Biochemist: The target is a DUF3194 domain-containing protein from Pyrobaculum.

Target sequence: MRLTRSLHGLREGRRLREGDSLDEAEYISSQVVKYLEKKLGETAKHILVTVTYTEDGVEVEVDVDASVLVDDAYLQKVVDEAAELGVCLADLIKEKGWPLAENDSEVCWKS

Starting minibinder: PSEYVEVKVEGNVITLILKKGYTSDDIKEALREVFIKKPFKGPLRLILISEDENGNLVVRNVPVRLEGPVYYFINPDEPNKRFAIRRIEKEQ

Backbone model:
Amino acid sequence: MRLTRSLHGLREGRRLREGDSLDEAEYISSQVVKYLEKKLGETAKHILVTVTYTEDGVEVEVDVDASVLVDDAYLQKVVDEAAELGVCLADLIKEKGWPLAENDSEVCWKS
Amino acid sequence: PSEYVEVKVEGNVITLILKKGYTSDDIKEALREVFIKKPFKGPLRLILISEDENGNLVVRNVPVRLEGPVYYFINPDEPNKRFAIRRIEKEQ
Repeated sequence: MRLTRSLHGLREGRRLREGDSLDEAEYISSQVVKYLEKKLGETAKHILVTVTYTEDGVEVEVDVDASVLVDDAYLQKVVDEAAELGVCLADLIKEKGWPLAENDSEVCWKS
Repeated sequence: PSEYVEVKVEGNVITLILKKGYTSDDIKEALREVFIKKPFKGPLRLILISEDENGNLVVRNVPVRLEGPVYYFINPDEPNKRFAIRRIEKEQ
């Protein structure tokens, strides 16, 4: 399946590994997986979400191996939305700090 | 236990922290050790945390499917080679 990547400008990505960065990265990747599972269900045969913290920001890559019965345009839309969710969460955590309050993430979820 | 892999298990989420120098065999051995210690129920998630050659933190999240008594994994470092670990049920 087509890899989707969003490179978004956290130009202050230095020291992303300090403190609780591992917990927030696990959170972000898990939320992206949860979104993909919600939208694709059993048609997603394999999911791989990669979150990379660089000095310039956070990159989210989504790889999905889906049933041939899934519409290609729909699959691409879902993959793009999942990547956007990941970046949205990363930006939100930078703005509000880690950990997020229980309802803070709702702003990032589509539909 | 490999010196290149640190393991964290919380519920059905297995996290492997991969230090420079790790190999695919280190991942497989770490997973075998996890399954010896804990009988899992239902689907699992495998999370791999590593650094790339530039020092960037890379987090890979791989949901793991359960089919019958067997968990099937995709190793992101060898995506064409899947491996399977039979679920271990403790006596009782």

Structural biologist: Every structure and binding effect here comes from computation, not experiment.

Biochemist: Does threonine in place of the binder's Ile74 undermine what the starting design does well?

Structural biologist: No, it is predicted to keep pace. Ile74, in a loop, rests against target His46, which the smaller threonine only grazes, so that contact seems to matter little. The starting design remains the current lead.

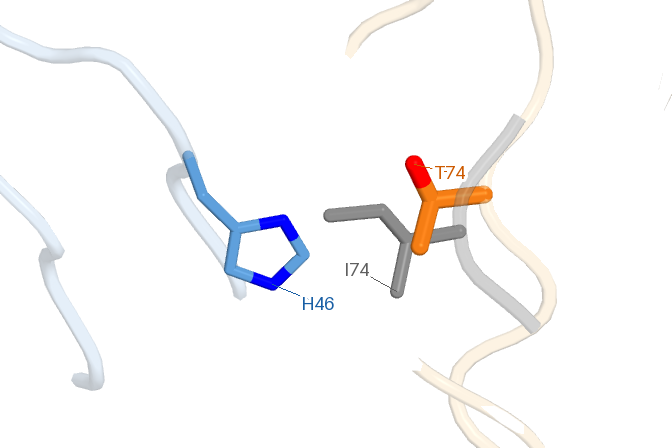
Threonine in place of Ile74 beside target His46, with the old side chain gray, the new orange and target residues blue. Dashes in these pictures mark polar contacts in a single prediction; the description keeps to bonds found in a majority of the models.

Biochemist: In what direction, if any, would tryptophan in place of Leu57 move binding?

Structural biologist: Downward, by prediction. Leu57, on the binder's fourth strand, nestles against target Arg17, Leu22 and Tyr53, and its backbone hydrogen-bonds to that of Tyr53. With tryptophan, no reliable binding arrangement emerges, perhaps because the ring is too bulky.

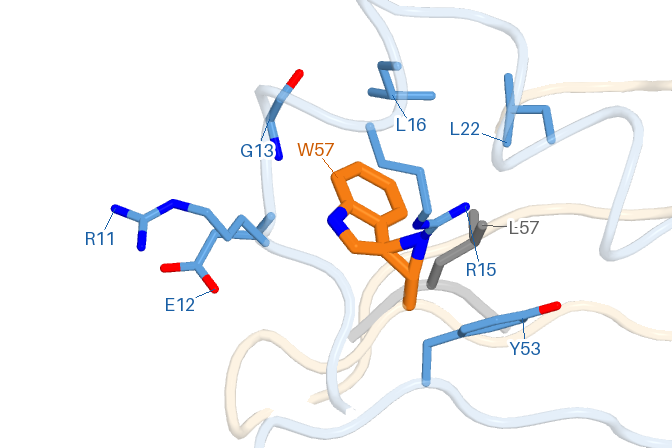
Tryptophan in place of Leu57, near target Leu16, Leu22 and Tyr53.

Biochemist: What is the binding consequence of valine in place of Leu57?

Structural biologist: Decline, as modelled, and the binder's placement is again uncertain. Valine is shorter and branches near the backbone, so the site may need leucine's shape as well as its hydrophobicity.

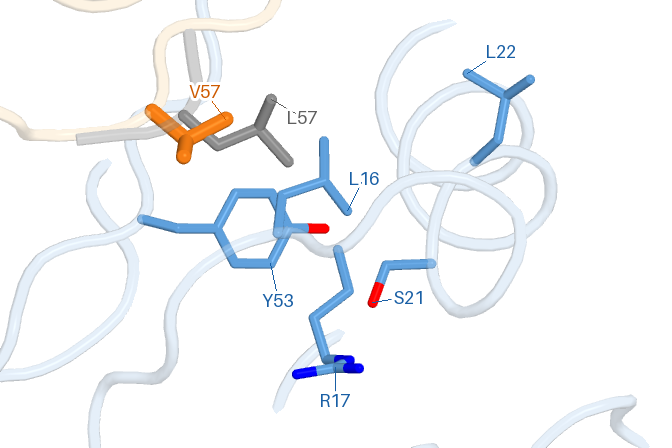
Valine in place of Leu57, near target Arg17, Leu22 and Tyr53.

Biochemist: What happens to affinity with leucine in place of Ile47, phenylalanine in place of Asn56 and isoleucine in place of Leu57?

Structural biologist: Predicted affinity falls. Ile47, on the third strand, lies against target Glu26, while Asn56 meets target Thr54 next to Leu57's site. The variant has no dependable docking position, and no single swap can be blamed.

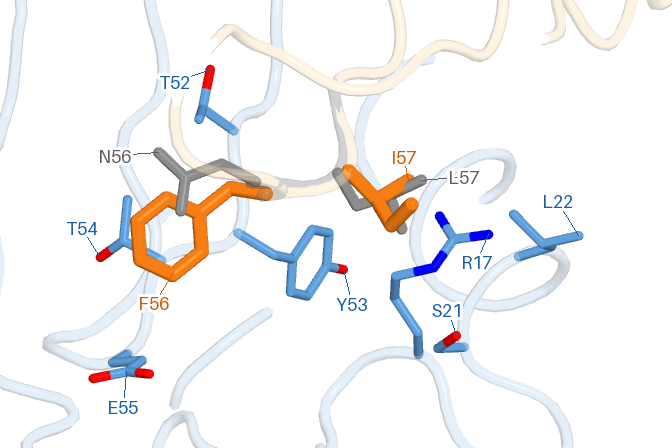
Isoleucine in place of Leu57 and phenylalanine in place of Asn56, overlaid on the earlier pose near target Leu22, Tyr53 and Thr54.

Biochemist: Might alanine in place of Val58 be expected to bind more poorly?

Structural biologist: Yes, poorer binding is expected. Val58 leans on target Thr52, whereas the alanine variant cannot be placed with confidence. Valine's branched side chain favors strands and may help hold this one in shape.

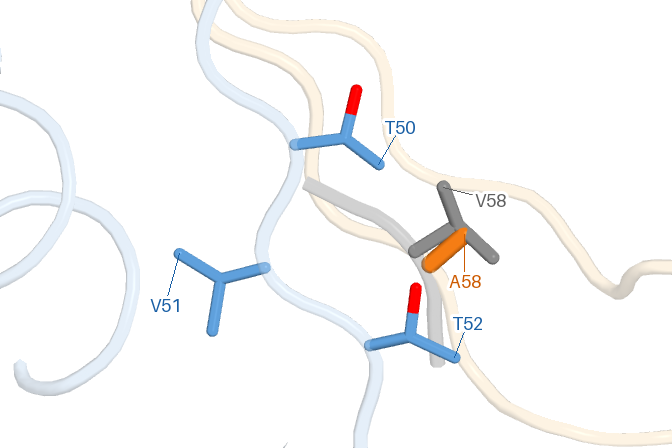
Alanine in place of Val58, near target Thr50, Val51 and Thr52.

Biochemist: With arginine in place of Asn56, would the complex be more or less stable?

Structural biologist: Less stable, the prediction says. Asparagine sits against target Thr54, but with long, charged arginine the docking becomes doubtful. A compact polar residue may fit better here.

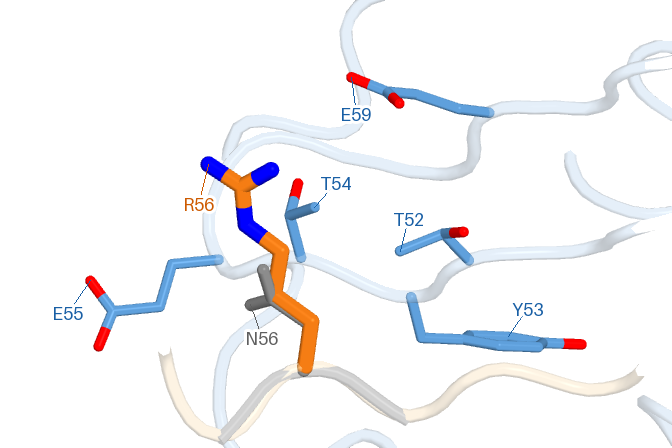
Arginine in place of Asn56, overlaid on the earlier pose near target Thr54, Glu55 and Glu59.

Biochemist: Does alanine in place of Asn56 undermine the current lead?

Structural biologist: Yes, it is predicted to, with no trustworthy fit. Smallness is apparently not enough, and asparagine's amide may support the Thr54 contact or the local backbone shape.

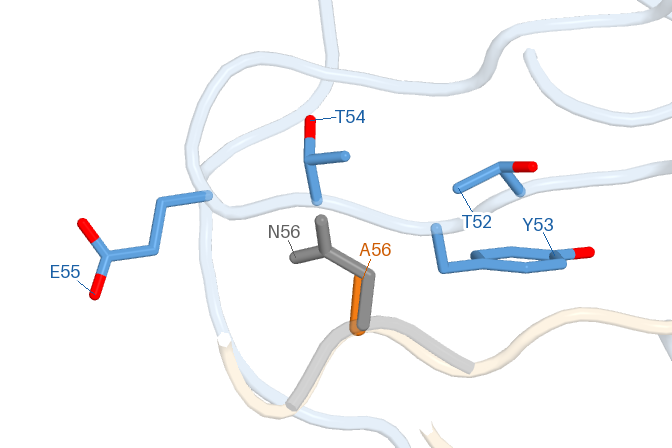
Alanine in place of Asn56, near target Tyr53 and Thr54.

Biochemist: Which way, if any, would phenylalanine in place of Val58 move binding?

Structural biologist: Downward, in the model, leaving the binder's position unresolved. Since a larger and a smaller side chain both fare worse, valine's size and branching probably suit the spot against target Thr52.

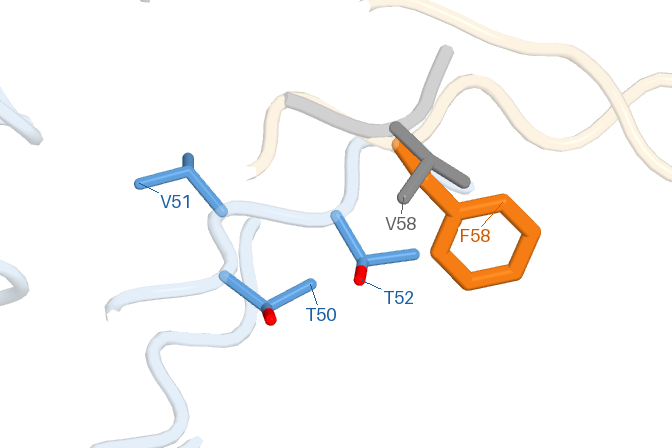
Phenylalanine in place of Val58, near target Thr50, Val51 and Thr52.

Biochemist: A verdict on the binding consequence of glutamate in place of Arg82?

Structural biologist: Improvement, and the predicted gain is large. Arg82, in a loop, only brushes target Asp65, and glutamate makes no lasting contact. The charge reversal might act through the binder's own fold, but the contacts don't explain it. This variant becomes the current lead.

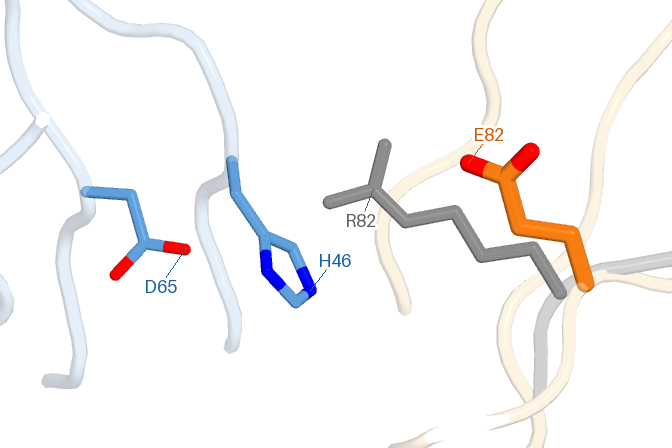
Glutamate in place of Arg82, with target His46 and Asp65.

Biochemist: What happens to affinity with proline in place of Asn56?

Structural biologist: Computed affinity falls. The binder docks differently, and proline keeps no hold on Thr54 or any other target residue. Its ring restricts the backbone, which may distort the strand.

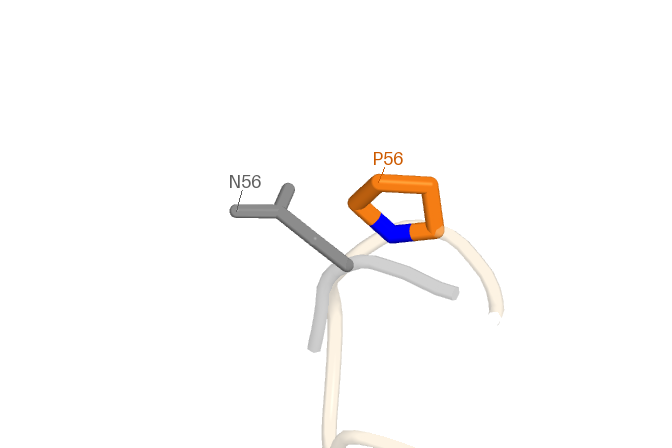
Proline in place of Asn56, with the old binder overlaid on the new pose and no target residue close enough to draw.

Biochemist: Might arginine in place of Leu57 be expected to bind more poorly?

Structural biologist: Yes, weaker binding is expected. The binder sits differently, losing both the packing and the backbone hydrogen bond with target Tyr53. A charged side chain probably suits this largely hydrophobic site badly.

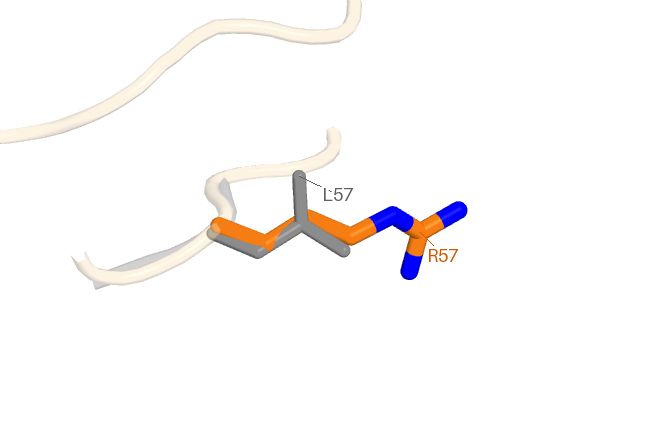
Arginine in place of Leu57, with the old binder overlaid on the new pose and no target residue close enough to draw.

Biochemist: Would proline in place of Ile74 make the complex more or less stable?

Structural biologist: More stable, as computed. Ile74 by now only skims target His46, and proline has no persistent contact. Elsewhere, binder Arg45 gains a hydrogen bond to the backbone of target Ile47, and binder Val62 settles on target Leu48, while binder Pro63 leaves both. Proline may stiffen the loop and adjust how the binder sits. This is the new current lead.

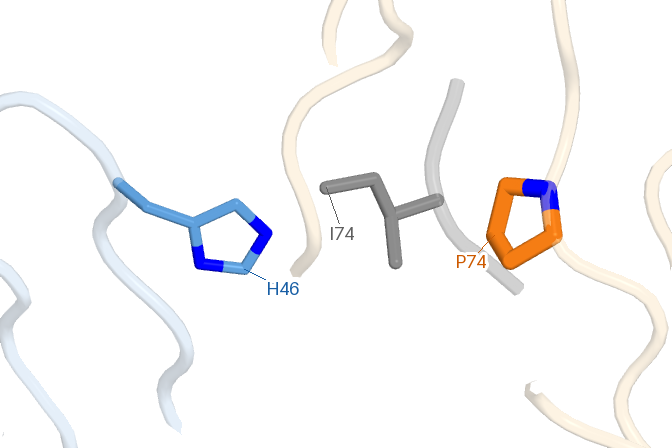
Proline in place of Ile74, with target His46.

Biochemist: Does lysine in place of Arg45 undermine the current lead?

Structural biologist: Yes, according to the prediction. Arg45, on the third strand, lies against target Val33 besides making that backbone hydrogen bond. Lysine trades these for a salt bridge with target Glu37. Binder Pro63 regains its earlier contacts, but binder Leu57, Asn61 and Val62 lose packing on target Leu22, Ser29 and Leu48, respectively. Positive charge alone seems insufficient.

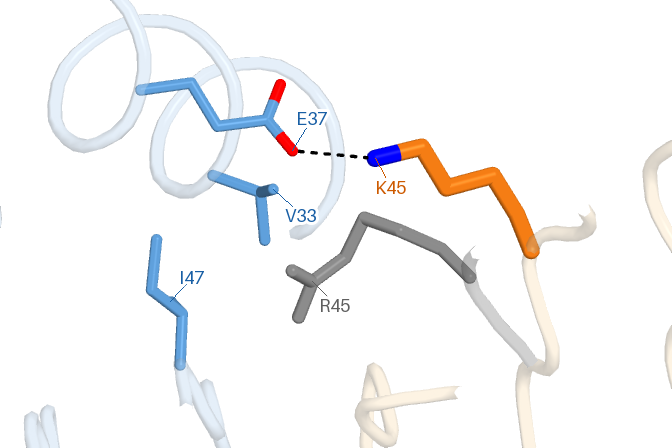
Lysine in place of Arg45, with target Val33, Glu37 and Ile47.

Biochemist: In what direction, if any, does binding move with leucine in place of Glu51, glutamate in place of Asp77 and aspartate in place of Glu78?

Structural biologist: Upward, by prediction. Position 51 is on the third strand and the others are in a loop. None touches the target consistently in the current lead or the variant, so the contacts offer no explanation, and no swap can be credited alone. All three carry forward.

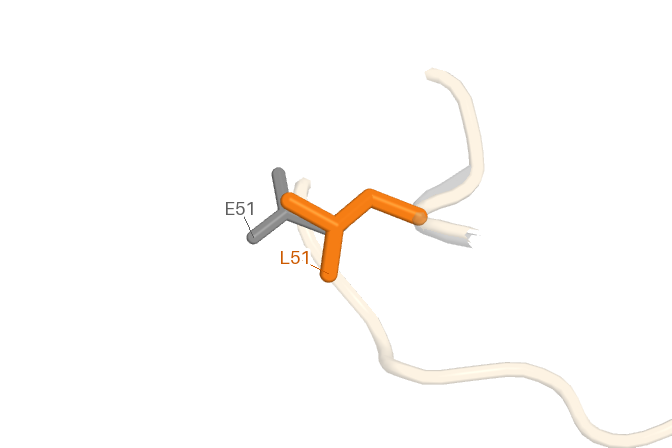
Leucine in place of Glu51, with no target residue close enough to draw.

Biochemist: What does leucine in place of Arg45 do to binding?

Structural biologist: Decline, a steep one as modelled, with no convincing bound arrangement. Leucine's side chain cannot hydrogen-bond to the backbone of target Ile47. Together with lysine, this suggests that arginine's reach and guanidinium group both matter.

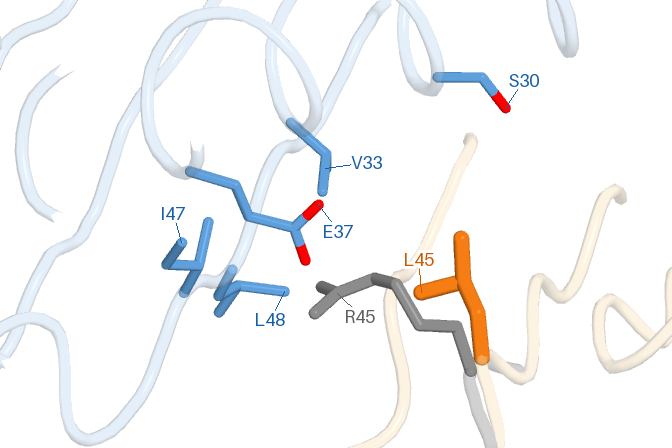
Leucine in place of Arg45, overlaid on the earlier pose near target Val33, Glu37 and Ile47.

Biochemist: What happens to affinity with lysine in place of Ile47, alanine in place of Val58 and serine in place of Asn61?

Structural biologist: Predicted affinity falls sharply, and the docking is uncertain. In the current lead, Ile47 rests on target Glu26, and Val58 lightly touches target Thr50 through Thr52. Asn61 hydrogen-bonds to target Ser29, packs against it and Val33, and pairs backbones with target Val49. The alanine hurt on its own earlier, but each swap's share here is unknown.

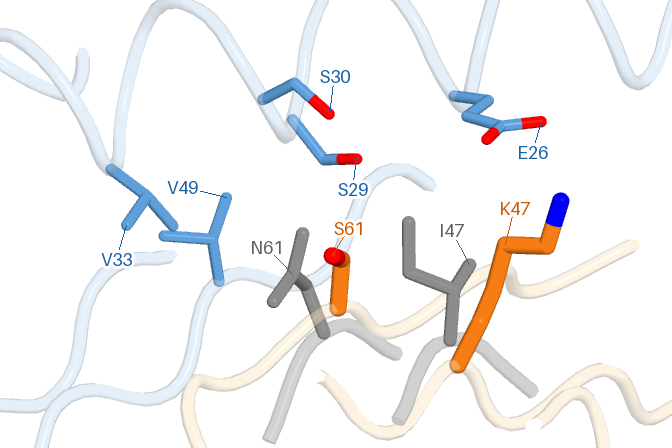
Serine in place of Asn61 and lysine in place of Ile47, near target Glu26, Ser29, Val33 and Val49.

Biochemist: Might histidine in place of Asn61 be expected to bind more poorly?

Structural biologist: Yes, much poorer binding is expected. Histidine keeps the packing and backbone pairing and also reaches target Ser30, but drops the hydrogen bond to Ser29. Binder Arg45 abandons target Val33 and Ile47 for a salt bridge with Glu37, and binder Ile17 leaves target Leu22. The larger ring may unsettle its neighbors.

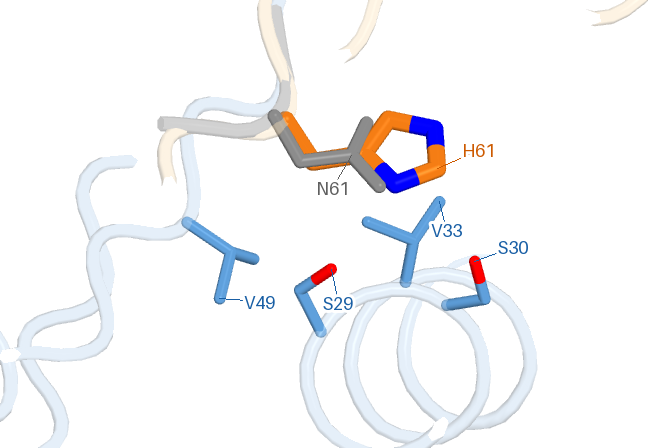
Histidine in place of Asn61, with target Ser29, Ser30, Val33 and Val49.

Biochemist: Which design is best overall?

Structural biologist: The one carrying Leu51, Pro74, Glu77, Asp78 and Glu82. It has a confidently modelled interface and is predicted to bind far better than the start.

Final sequence: PSEYVEVKVEGNVITLILKKGYTSDDIKEALREVFIKKPFKGPLRLILISLDENGNLVVRNVPVRLEGPVYYFPNPEDPNKEFAIRRIEKEQ

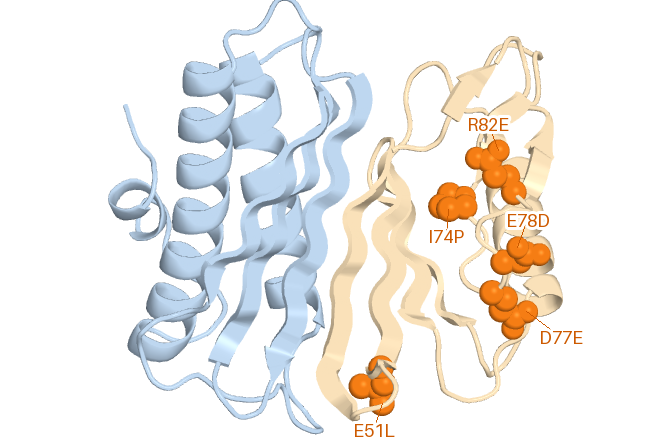
The final complex, with the target pale blue, the binder pale orange and side chains that differ from the start as orange spheres.

Biochemist: What does this target want from a binder?

Structural biologist: The predictions favor a strand paired alongside the target's, with binder residues 57, 59 and 61 bonding backbone to backbone with target Tyr53, Val51 and Val49. They favor compact, polar Asn56 against target Thr54, hydrophobic Leu57 against target Leu16, Leu22 and Tyr53, branched Val58, and Asn61 hydrogen-bonding to target Ser29. Arg45 is preferred for spanning target Val33 and the Ile47 backbone.

In the modelled complex, the target's helix also meets hydrophobic binder residues, with Ile17 and Ile49 on Leu22, Val59 on Ala25 and Ile47 on Glu26. Binder Lys8 forms salt bridges with target Asp23 and Glu26, and binder Thr15 hydrogen-bonds to the latter. None of these binder positions is varied alone.

The predictions argue against changing size or shape at binder positions 56 to 58 and 61, or trading Arg45's contacts for a salt bridge to target Glu37. The gains come instead from residues with no lasting target contact, notably Pro74 and Glu82.